Student: The target is a MerR family transcriptional regulator from Bacteroidota.

Its sequence: MNQLPIFEENQENLKRYYTIGEVAKLFGVSKSLIRFWEGEFDYLKPAKNSKGDRRFTVHNLEQLKLIYELVKERGFTIEGARLEIRRLQEWEKEKAEVLDQLNKVRAGLEGLKGEL

The starting minibinder: LPQEYLDEMDEFLETVFRMTEPDSAEELLDWFDYDDMSEEERAEFRAVFREKFEIYREAKKNQ

The predicted pose of the binder on its target:
Amino acid sequence: MNQLPIFEENQENLKRYYTIGEVAKLFGVSKSLIRFWEGEFDYLKPAKNSKGDRRFTVHNLEQLKLIYELVKERGFTIEGARLEIRRLQEWEKEKAEVLDQLNKVRAGLEGLKGEL
Amino acid sequence: LPQEYLDEMDEFLETVFRMTEPDSAEELLDWFDYDDMSEEERAEFRAVFREKFEIYREAKKNQ
């Protein structure tokens, strides 16, 4: 199970929410393991309805894909996976800050262009 | 006990013992959903899970 179909080609067919049973089937793992990962990784925080049933978004599936890759494919321990997720989140934050600054420069240039 | 539950136990334990060193079967049993089980089925599930836990624990020690 190297790649999940929902991440490769058919994003337009993605559901707004997935049940834990649907997620387990997509990843080829048990529901108990998904619950375990939710408890061990603060990174993964799916919403719950009023009955306490988990509702997974596409964003949550991306988070699970990373957890799956680290622990199932790359053999990370719990702590190793936590550290790697933190590192990747920090990198994403740094990239987002750089992009935001570039967009501000572009917006300023467009404003100056209109004055000329 | 349905085979799918036995398969779930094995997949769960294989994965968890690879990721960490669990202290007890009881700490892991909290992750399982029992809402569709009778009291007798829950008791059997827990007993089988504890037995499997010890098998995986012993296998880990010998590696």

Tutor: Every structure and binding outcome here comes from computation, with no experimental measurement behind it.

Student: What happens with E to V at position 11 of the binder?

Tutor: It brings a large predicted loss. In helix 1, E11 hydrogen-bonds to target S30 and forms a salt bridge with target K72. Valine can do neither, which may be why the binder has no reliable placement. The starting sequence remains our template, the best design so far.

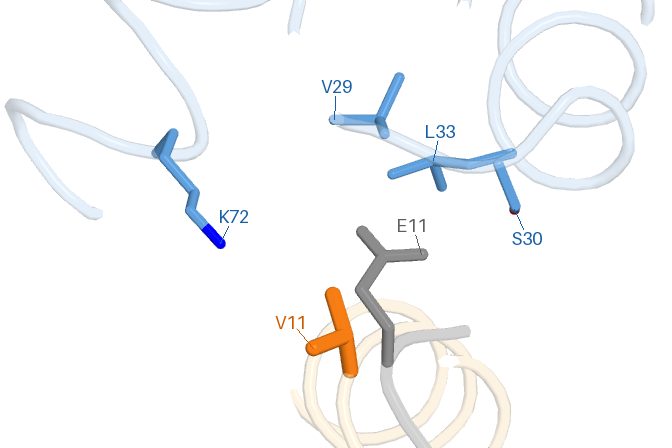
E to V at position 11, with the old side chain gray, the new one orange, and target V29, S30, L33 and K72 blue. Only one of the repeated predictions is pictured each time, with dashes for its possible hydrogen bonds; the text counts only contacts that most of the models share.

Student: And L to Y at position 6?

Tutor: A large predicted gain makes this the template. Neither residue at this helix 1 position keeps steady contact with the target. Binder E11 adds a hydrogen bond to the backbone of target S30 and loses its salt bridge, but the contacts don't reveal how tyrosine helps.

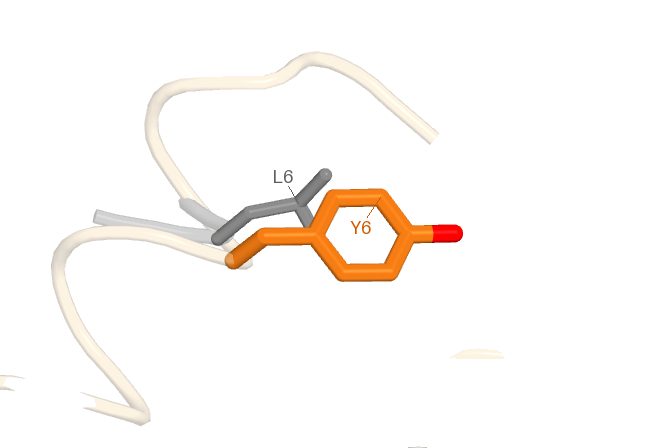
L to Y at position 6, with no target residue near enough to draw.

Student: What about F to H at position 32?

Tutor: That is a predicted loss. Both rings rest against target S32 from a binder loop, and binder E11 even regains its salt bridge. The smaller, more polar ring may fit this spot less well.

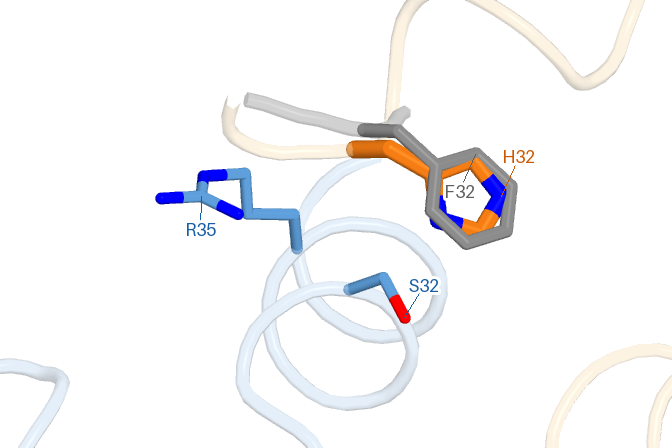
F to H at position 32, beside target S32 and R35.

Student: And F to L at position 32?

Tutor: Here the predicted loss is large. Where phenylalanine lies against target S32, leucine leaves the whole binding arrangement uncertain. It is still hydrophobic, so a flat ring probably matters.

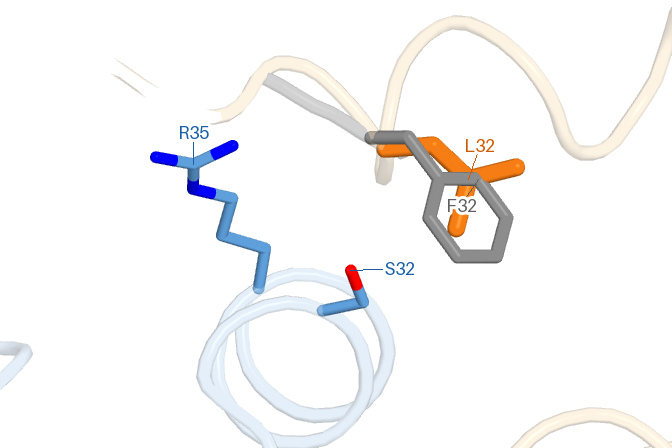
F to L at position 32, near target S32 and R35.

Student: How do T to Y at position 15 and F to Y at position 32 fare together?

Tutor: They produce a large predicted loss, with no dependable docking. T15, in helix 1, touches target L33 and hydrogen-bonds to target K72. Tyrosine might crowd that site, or the added hydroxyl at 32 might fit poorly by target S32; the effects can't be separated.

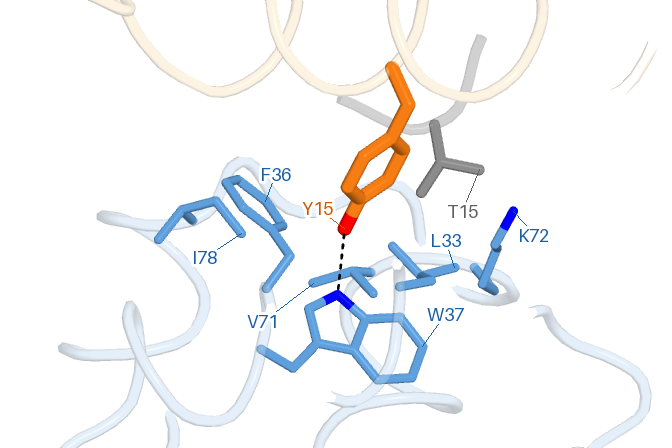
T to Y at position 15, among target L33, F36, W37, V71, K72 and I78.

Student: What of E to H at position 11 with W to Q at position 31?

Tutor: This design suffers a large predicted loss and has no clear placement. In the template, E11 meets target V29 and hydrogen-bonds to S30, while W31 in helix 2 lies across target R35, F36 and G39. Losing either the carboxylate or the broad ring could be responsible.

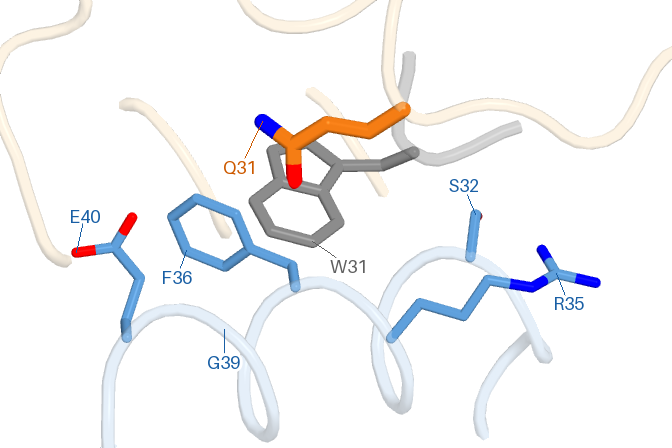
W to Q at position 31, overlaid on the template's pose, with target S32, R35, F36, G39 and E40.

Student: What does T to W at position 15 do?

Tutor: It causes a large predicted loss, leaving the complex unresolved. Threonine's small side chain fits by target L33 and K72, and tryptophan is probably too bulky, as tyrosine may be.

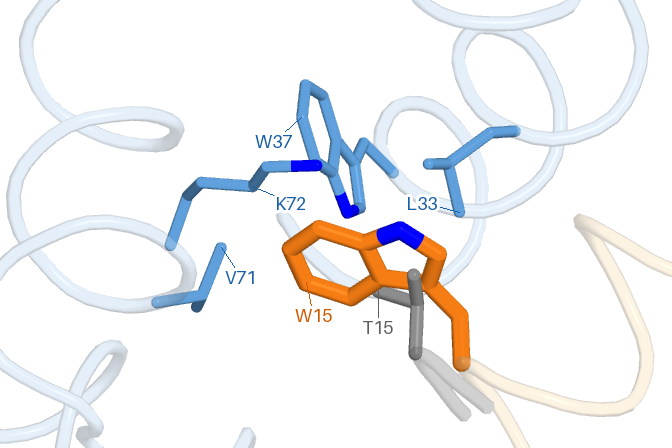
T to W at position 15, with target L33, W37, V71 and K72.

Student: And D to W at position 33?

Tutor: The result is a large predicted loss. This loop aspartate forms a salt bridge with target R35, which tryptophan only grazes. Binder E11 also trades its bond to the target S30 backbone for the K72 salt bridge. Either lost interaction may contribute.

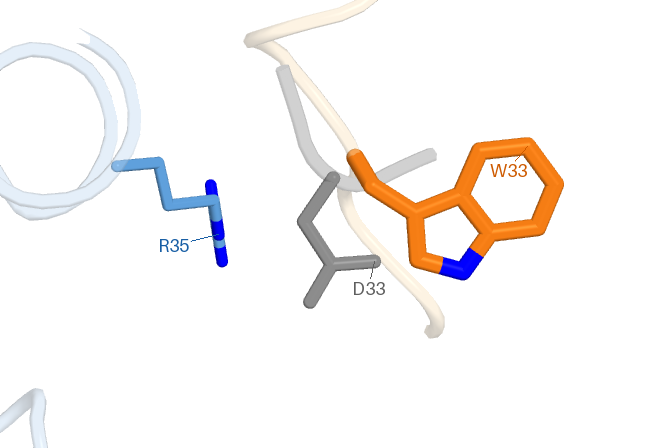
D to W at position 33, next to target R35.

Student: How about F to M at position 12 plus V to W at position 16?

Tutor: The pair gives a large predicted loss and no trustworthy pose. From helix 1, F12 covers target S32, L33 and F36, and V16 also meets F36. Removing one ring and adding a bigger one a turn away may spoil that fit, though neither change is isolated.

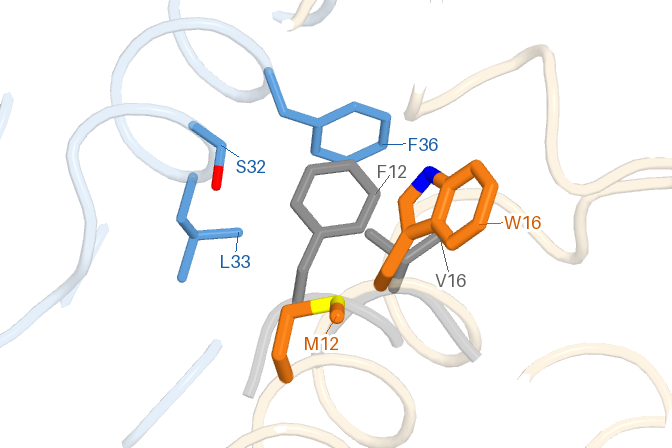
F to M at position 12 and V to W at position 16, overlaid on the template's pose, with target S32, L33 and F36.

Student: And F to Y at position 12?

Tutor: Again the predicted loss is large, and the binder's position becomes uncertain. Tyrosine adds only a hydroxyl, so the site formed by target S32, L33 and F36 seems to lack room or a partner for it.

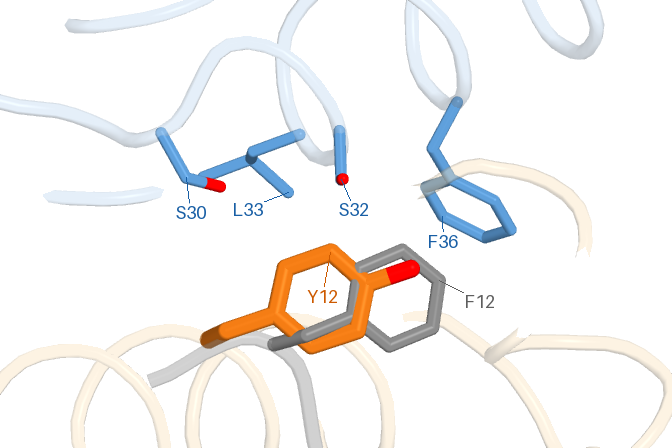
F to Y at position 12, facing target S30, S32, L33 and F36.

Student: What comes of T to M at position 20 with R to Q at position 42?

Tutor: A predicted gain, and both enter the template. In a binder loop, T20 touches target I78, while methionine reaches target F36 too. Position 42, in helix 3, has no lasting target contact either way. The added hydrophobic contact is a plausible cause, but neither change can take sole credit.

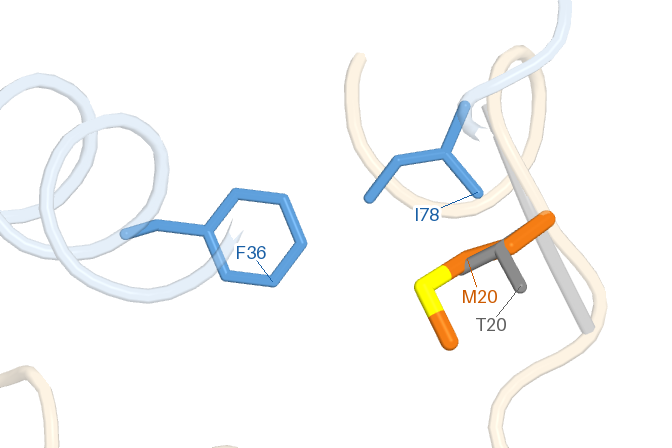
T to M at position 20, with target F36 and I78.

Student: What about E to T at position 8?

Tutor: A large predicted loss follows, without a settled pose. E8, in helix 1, lies against target S30 and hydrogen-bonds to target S32. Threonine can form hydrogen bonds too, but probably lacks the reach.

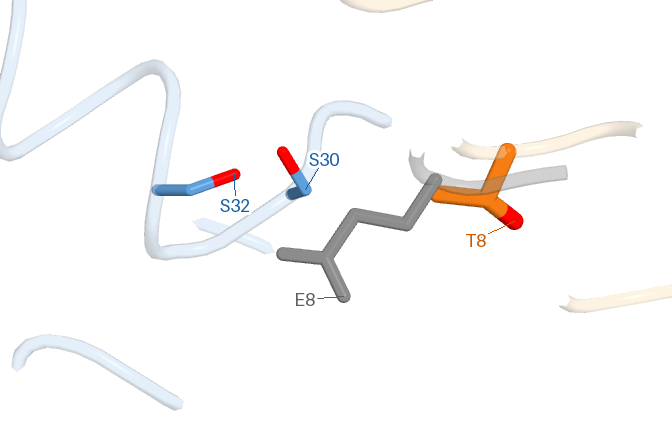
E to T at position 8, overlaid on the template's pose, with target S30 and S32.

Student: And R to M at position 18?

Tutor: Predicted binding is essentially unchanged, so the template keeps R18. This helix 1 arginine only brushes target V71. Methionine sits more fully against it, apparently to little benefit.

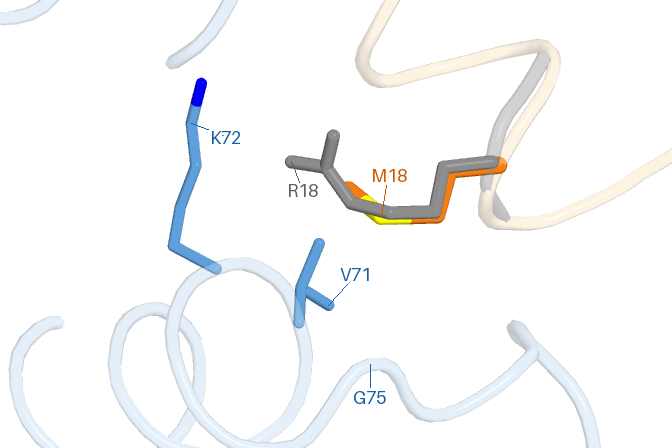
R to M at position 18, near target V71, K72 and G75.

Student: How does M to T at position 20 with W to F at position 31 fare?

Tutor: It shows a large predicted loss, and the binder cannot be placed reliably. M20 and W31 both touch target F36, so shrinking both may leave that ring poorly covered.

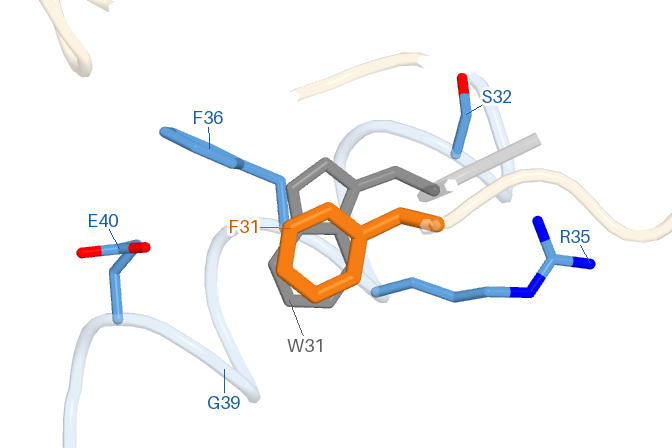
W to F at position 31, overlaid on the template's pose, with target S32, R35, F36, G39 and E40.

Student: And W to F at position 31 alone?

Tutor: That is a predicted loss, though milder than the pair's. Phenylalanine keeps the backbone hydrogen bond with target R35 and still meets R35 and F36, but misses G39. Binder E11 and T15 also lose their packing against target V29 and K72, respectively. The larger ring seems to span this surface better.

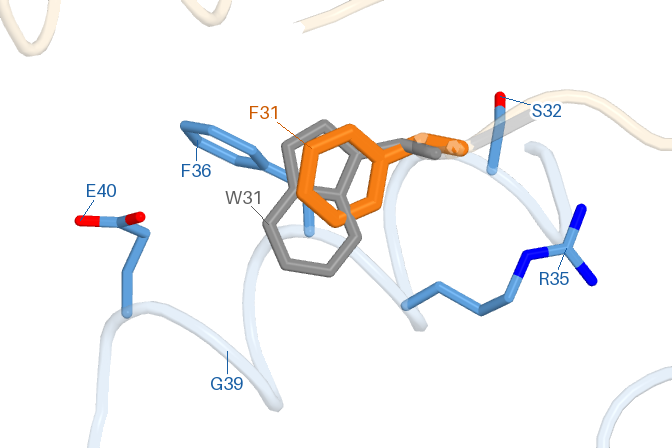
W to F at position 31, beside target S32, R35, F36, G39 and E40.

Student: What happens with M to Q at position 19?

Tutor: The design takes a large predicted loss, with no convincing docking. M19, in helix 1, nestles among target F36, W37, F41, V71 and I78, and its backbone hydrogen-bonds to that of I78. Glutamine is similar in length, but its polar amide is probably costly to bury there.

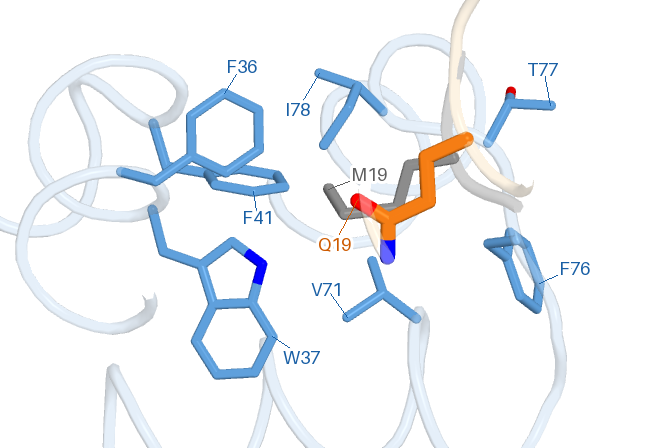
M to Q at position 19, among target F36, W37, F41, V71, F76, T77 and I78.

Student: And D to N at position 30?

Tutor: It yields a predicted gain and joins the template. The change removes a negative charge from helix 2, but neither residue steadily touches the target, so the contacts leave this unexplained.

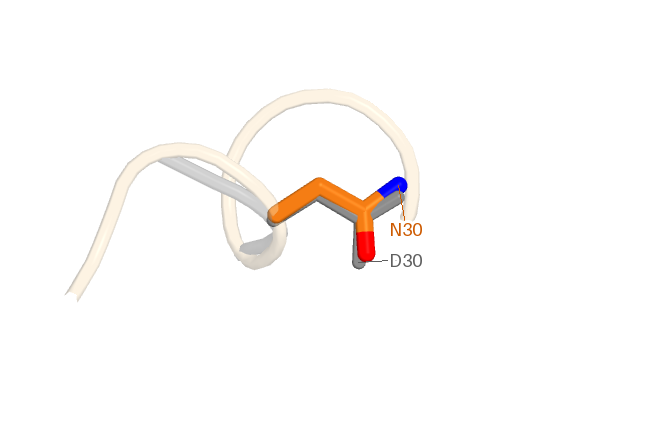
D to N at position 30, with no target residue close enough to show.

Student: Which design comes out best overall?

Tutor: The one carrying L to Y at position 6, T to M at position 20, D to N at position 30 and R to Q at position 42. It shows a large predicted gain over the start, with a confidently modelled interface.

Its sequence: LPQEYYDEMDEFLETVFRMMEPDSAEELLNWFDYDDMSEEEQAEFRAVFREKFEIYREAKKNQ

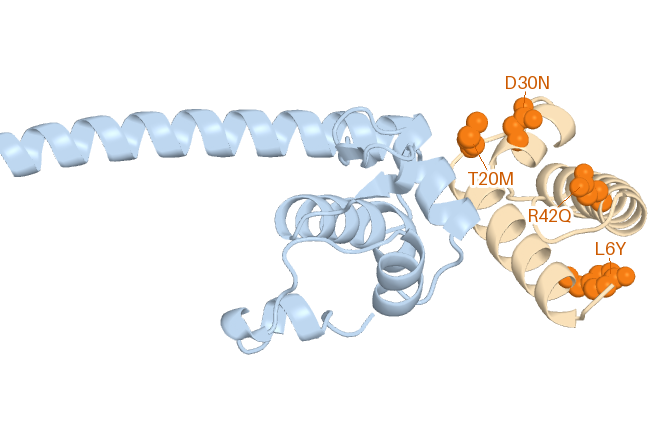
The whole final complex, with the target pale blue, the binder pale orange, and side chains that differ from the start as orange spheres.

Student: So what does this target want from a binder?

Tutor: The predictions favor hydrophobic cover around target F36: phenylalanine at binder position 12, methionine at 19 and tryptophan at 31. Binder V16 and M20 add to it, though neither is changed alone. Alongside, they favor glutamates at 8 and 11 for hydrogen bonds to target S32 and S30, a compact threonine at 15, and phenylalanine at 32.

Aspartate is preferred to tryptophan at binder position 33, although its salt bridge is not among the best design's contacts. Binder Y6 and N30 are favored without steady target contact. The predictions argue against bulk at 15, added polarity at 12 or 19, a smaller ring at 31, and giving up the ring at 32 or either of those glutamates.